Side chain by side chain: a nanobody against an SH3 domain

The target was an SH3 domain, a small protein module built mostly of beta strands, and the binder was a nanobody of 125 residues. All structures and binding outcomes here were computed, not measured.

Target sequence: MTNLSSVEQIEAIAKFDYVGRSPRELSFKKGASLLLYHRASEDWWEGRHNGVDGLIPHQYIVVQDLSGTAHI

Starting nanobody: QVQLVESGGGSVQAGGSLRLSCVASGDIDTLFIMGWFRQAPGKEREGVAALRIVSGVTYYADSVKGRFTVSLDNAKNTVYLQMNSLKPEDTALYYCAARRTLRGDPLSPEGYDYWGQGTQVTVSA

A model of the two together, with the target as the first chain:
């Protein structure tokens, strides 16, 4: 128990275009670089794209976890 | 534009309880985090509790953990602060605040875009 938790910012890449459907949702193009701050629900991340904070749909991105295990 | 109106402040004896309310109106669908802050005379404003609107995740200052609970009623656009086991050290002007940004410490006032006028809480020994 020697490593203090750091503030996590997780990188992601958009795998499809997405057009936000409400004021809280972000829009982005396939291939866009995204930052993820918080898993808000099963379907949504809170994150950032092009300097704008908002909701990012989980099914439209690939999370770039450094531990990266594609288990199951 | 967002308007925040606090209510529920008052005077109680140590050990008592109060529930603060904050009604939000205007462009509230742009908000991500709501929080409660407090300021005692001669002190800087400090974060007390905050809540992420979408996920419901909450944050508390160490000095209030286990005694205070922040919650949100989406139907009424109202955030609450339930304050139990009040101490004289909790005496302060309490502010509701809201922010459109996700980055940064939810308990830091620096990131908050909108502020209420405050409601006084006084806890006597």

Residues are numbered sequentially along each chain, without an antibody numbering scheme. The site centered on the target's strands around Y37, H38, A40, E46, R48 and D53 to L55, with loop residues P23 and R24 alongside. All three of the nanobody's binding loops, CDR1 to CDR3, reached it. Each variant added one substitution to the running best, initially the starting design, and was compared with it.

D29E, in CDR1, was predicted to be tolerated. The aspartate had rested against the target's P23, and glutamate did the same. An extra methylene preserved both the charge and the contact, so the starting design remained the running best.

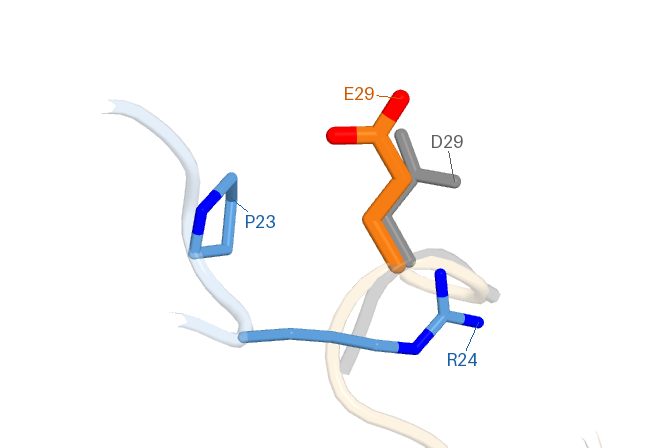
D29E beside the target's P23 and R24, with the old side chain in gray, the new one in orange and target residues in blue. Here and below, any dashes link polar atoms that lie close in one sampled model; the text goes by what most predictions agree on, which may be fewer bonds.

With L102Y, in CDR3, predicted binding was weaker. The leucine had packed against the target's Y37, E46 and D53 while its backbone hydrogen-bonded to D53. The tyrosine variant could not be docked reliably, so any explanation is tentative, but a large, rigid ring may fit poorly where a compact aliphatic group sat.

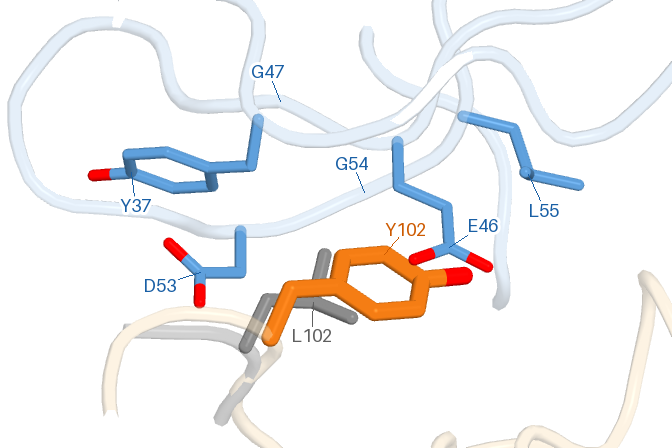
L102Y with the target's Y37, E46, G47, D53, G54 and L55.

R52K, in CDR2, was predicted to impair binding. The arginine had formed a salt bridge with the target's E46, and the lysine version gave no trustworthy model of the complex. Lysine keeps the positive charge but is shorter and lacks the flat guanidinium group that can engage both oxygens of a carboxylate. Charge alone was apparently not enough.

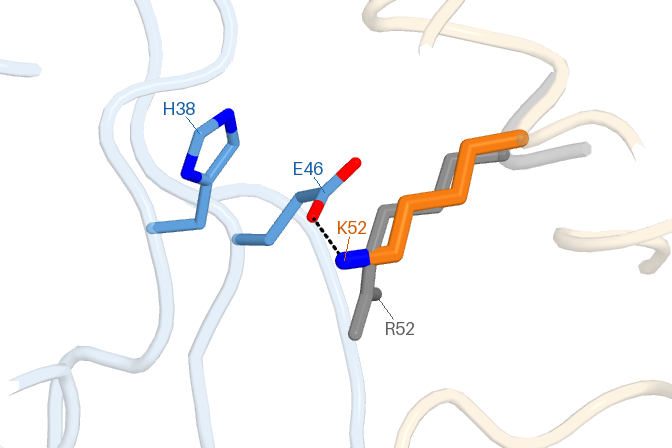
R52K near the target's H38 and E46.

V54G, also in CDR2, brought a large predicted loss. The valine had lain against the target's A40 and L55, a small hydrophobic patch, and with glycine the binding arrangement became uncertain. Removing the side chain would leave that patch uncovered and could also loosen the loop.

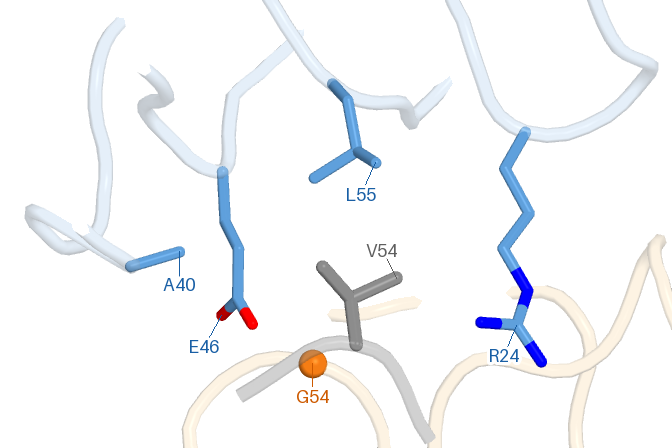
V54G with the target's R24, A40, E46 and L55.

Computed binding went down sharply with R52S. Serine is uncharged and far too short to take over the arginine's salt bridge to the target's E46. No dependable pose emerged, but a heavier penalty than lysine's would make sense for a residue that gives up both charge and reach.

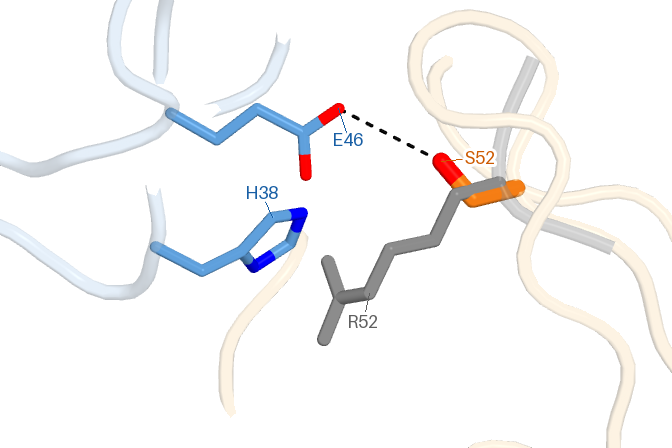
R52S near the target's H38 and E46.

T101Y, in CDR3, left predicted binding about the same. The threonine had only grazed the target's D53, and tyrosine brushed both D53 and R48. The nanobody's R103 also settled against the target's Y37, without a clear benefit. Position 101 seemed peripheral enough to accept a ring, and the substitution was not kept.

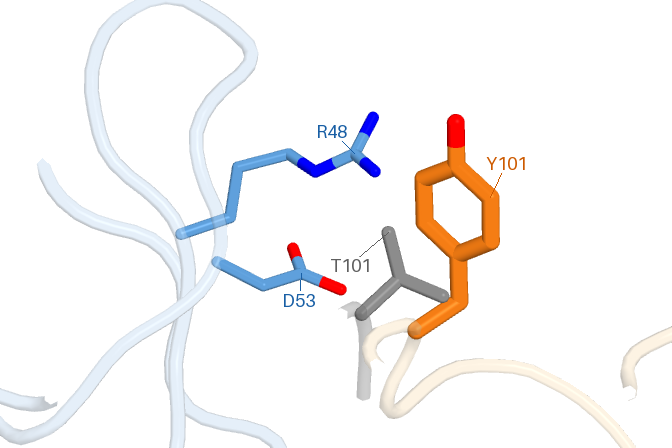
T101Y near the target's R48 and D53.

Predicted binding was weaker with V54F. Phenylalanine offered more hydrophobic surface than the valine that had covered the target's A40 and L55, yet the complex could no longer be modelled with confidence. Taken with the glycine result, this suggested that the position suits a modest side chain, with too much bulk costing less than none.

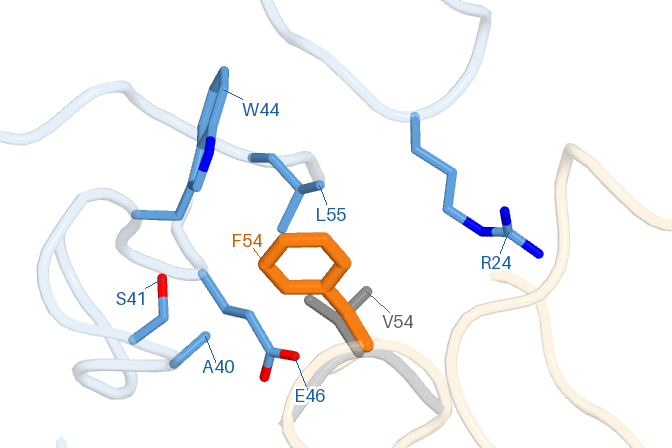
V54F with the target's R24, A40, S41, W44, E46 and L55.

G104L, in CDR3, was predicted to be advantageous. The glycine had made no consistent contact, whereas leucine lightly touched S5, S6 and V7 near the target's N terminus. Next door, the nanobody's R103 came to pack on the target's Y37. That contact had also appeared with T101Y to no effect, so the benefit more plausibly came from reaching the N-terminal segment or from restraining a flexible loop. This variant became the running best.

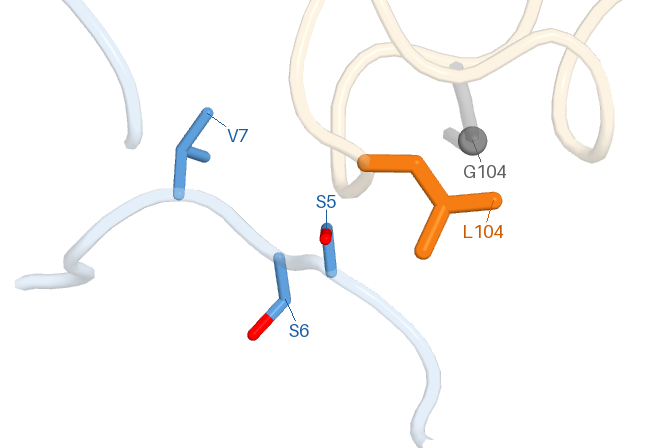
G104L beside the target's S5, S6 and V7.

T101S made no appreciable difference to computed binding. Serine skimmed the target's D53 just as threonine had, so the missing methyl group seemed to matter little. With both a smaller and a larger residue tolerated, the running best kept its threonine.

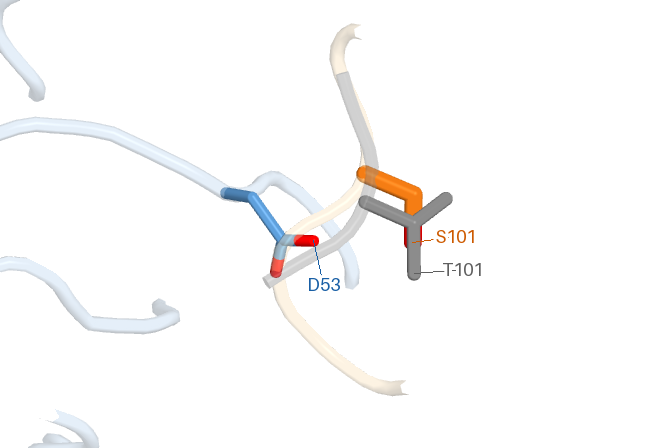
T101S near the target's D53.

F32I, in CDR1, was predicted to be severely damaging. In the running best, the phenylalanine packed against the target's R24, E46, G54 and L55, and the isoleucine variant had no well-defined placement. Isoleucine is hydrophobic too, but it is shorter and branches right next to the backbone, so it may have been unable to reach across those residues.

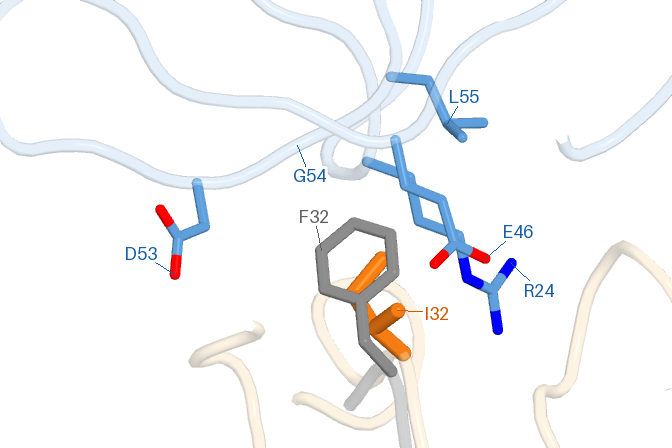
F32I with the target's R24, E46, D53, G54 and L55.

V57I, in CDR2, produced a predicted loss. The valine had packed against the target's H38, while the larger isoleucine made only glancing contact, and the nanobody's S55 lost its hydrogen bond to the same histidine. One added methylene may have nudged the loop enough to disturb both interactions.

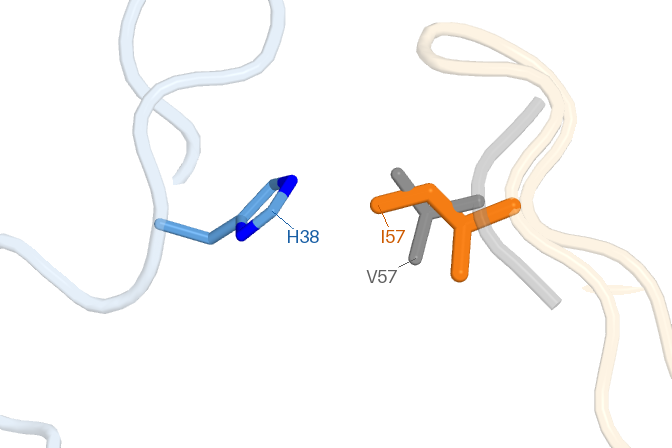
V57I beside the target's H38.

With L102F, predicted binding was much weaker. Phenylalanine kept the leucine's contacts with the target's Y37, E46 and D53, along with the backbone hydrogen bond to D53, and added G47 and G54. The nanobody's T101 also packed on D53. These contacts do not explain the loss, although tyrosine's result pointed the same way: an aromatic ring may be accommodated here only with strain.

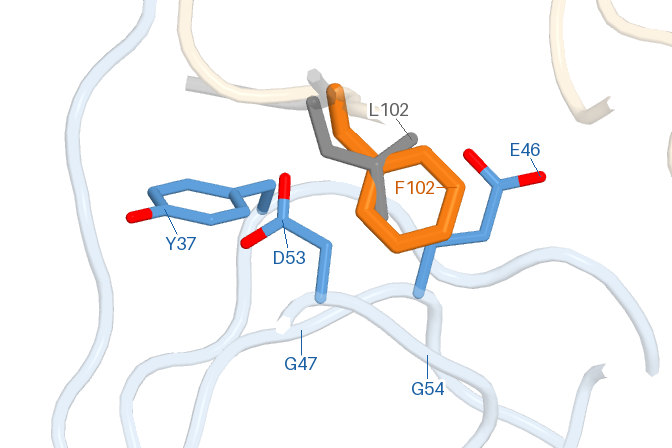
L102F with the target's Y37, E46, G47, D53 and G54.

Computed binding went down with L31I, in CDR1. Both isomers hydrogen-bonded to the target's R24 through their backbone, so the interface showed no obvious cause. The side chain might instead help to shape CDR1, a job for which leucine's particular geometry could matter.

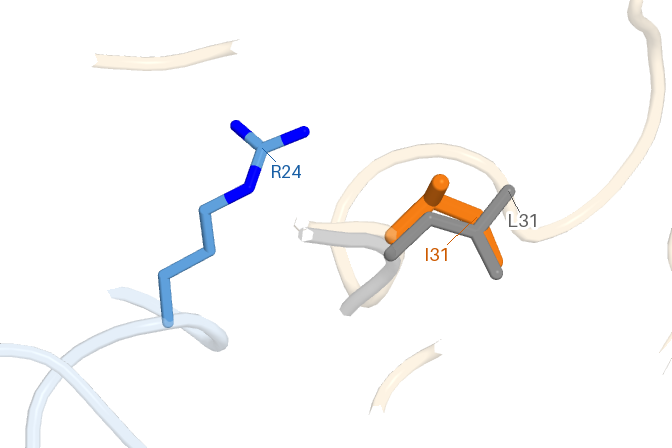
L31I near the target's R24.

R52Q was predicted to impair binding greatly. In the running best, the arginine lay against the target's H38 as well as pairing with E46. Glutamine can donate hydrogen bonds, but it is shorter and cannot form a salt bridge. The variant yielded no reliable complex, consistent with a need for a long, positive side chain.

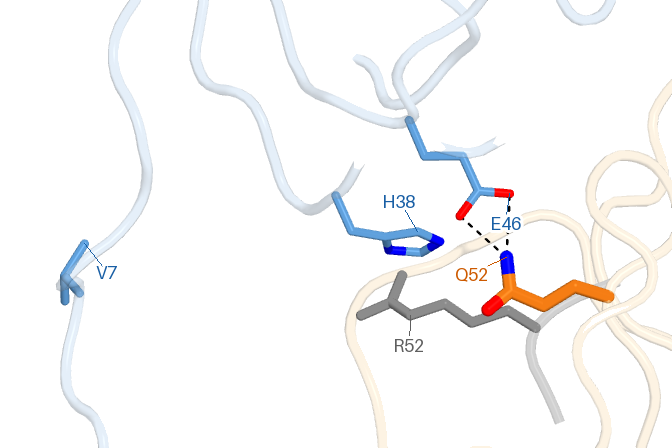
R52Q with the target's V7, H38 and E46.

D105K, in CDR3, brought a large predicted gain. The aspartate had packed on the target's S5 and shared a backbone-to-backbone hydrogen bond with it. Lysine kept both, extended the packing to S6 and added a hydrogen bond to the backbone of the target's L4. Its neighbors joined in, with R103 hydrogen-bonding to the target's S6 and L104 packing on S5.

Lysine's long chain ends in a donor that can bond to a backbone carbonyl, which a charged aspartate cannot do. That probably helped fasten CDR3 to the N-terminal segment, though the effects of length and reversed charge could not be separated. D105K joined G104L in the running best.

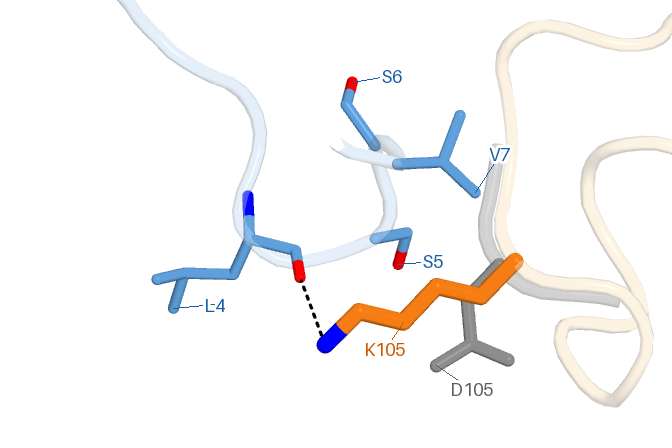
D105K beside the target's L4, S5, S6 and V7.

Predicted binding was far weaker with R52D. In place of the arginine's salt bridge and H38 contact, aspartate put a negative charge close to the target's E46. Other CDR2 contacts disappeared too: V54 left the target's A40, and S55 and V57 lost their hold on H38. New hydrogen bonds from the nanobody's R100 and T101 to the target's D53 did not compensate. Repulsion probably displaced the loop.

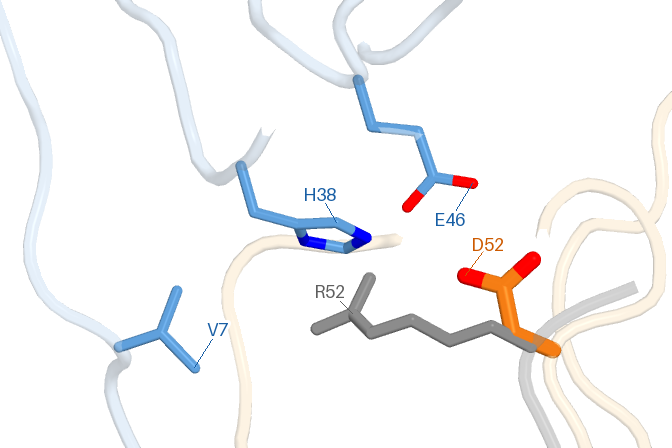
R52D with the target's V7, H38 and E46.

L31Y was predicted to be damaging. Its backbone hydrogen bond to the target's R24 survived, but the flanking residues suffered, as T30 came off the target's P23 and F32 came off E46. A hydrogen bond gained between the nanobody's T101 and the target's D53 was not enough. As with isoleucine, the result fitted the idea that leucine supports the shape of CDR1.

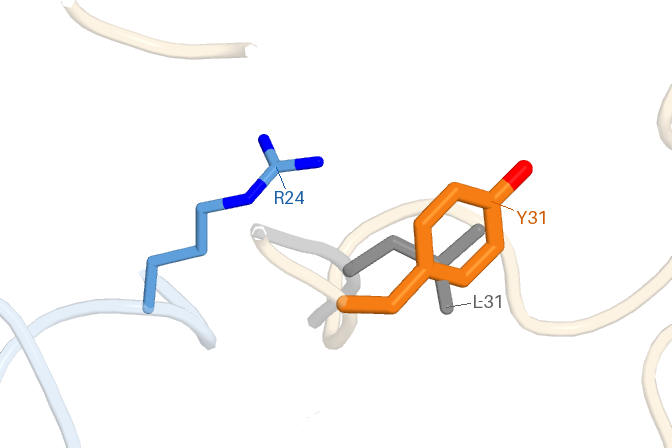
L31Y near the target's R24.

F32M was predicted to improve binding. Methionine touched the same target residues as phenylalanine: R24, E46, G54 and L55. Elsewhere, the nanobody's R100 formed hydrogen bonds to the backbone of the target's P23 and D53, and L102 gained contact with G47, while V54 lost A40. Long, unbranched and flexible, methionine may have supplied the reach that isoleucine lacked while letting CDR3 settle closer than the ring allowed. The substitution was kept.

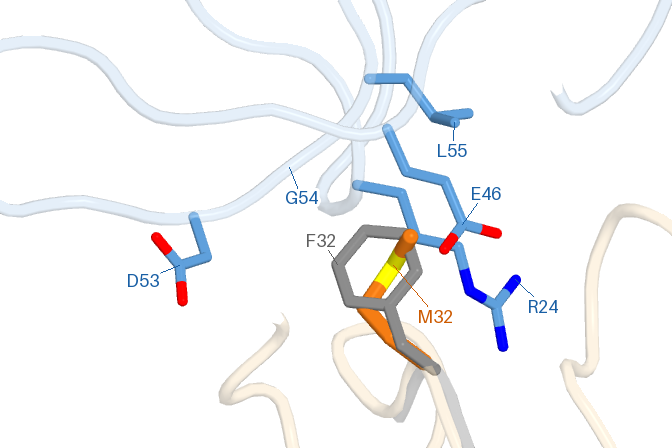
F32M with the target's R24, E46, D53, G54 and L55.

The best design overall thus carried F32M+G104L+D105K. Its predicted binding was far stronger than the starting design's, and its interface was modelled with confidence.

Final nanobody: QVQLVESGGGSVQAGGSLRLSCVASGDIDTLMIMGWFRQAPGKEREGVAALRIVSGVTYYADSVKGRFTVSLDNAKNTVYLQMNSLKPEDTALYYCAARRTLRLKPLSPEGYDYWGQGTQVTVSA

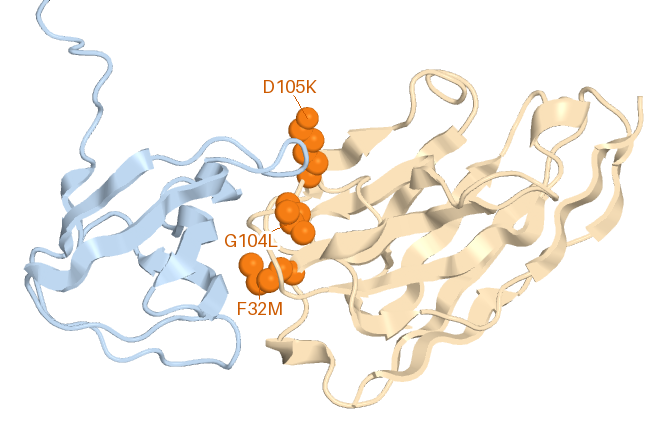
The final complex, with the target in pale blue, the nanobody in pale orange and side chains that differ from the start as orange spheres.

For this target, the predictions favor an arginine at binder position 52, paired with the target's E46, and well-fitted hydrophobic side chains around it. Position 32 needs reach across the target's R24, G54 and L55, best supplied by methionine among the residues tried. Position 102 favors leucine against the target's Y37, E46 and D53. Valines suit positions 54 and 57, on the target's L55 and H38 respectively, with the binder's S55 also bonding to H38. Leucine is preferred at 31, whose backbone holds the target's R24.

The predictions also favor engaging the target's N-terminal segment, L4 to V7, through leucine at binder position 104 and especially lysine at 105. Position 101 appears permissive, and 29 accepts either acidic residue. They argue against lysine, neutral or acidic replacements at 52, aromatic rings at 31, 54 or 102, glycine at 54, and isoleucine at 31, 32 or 57.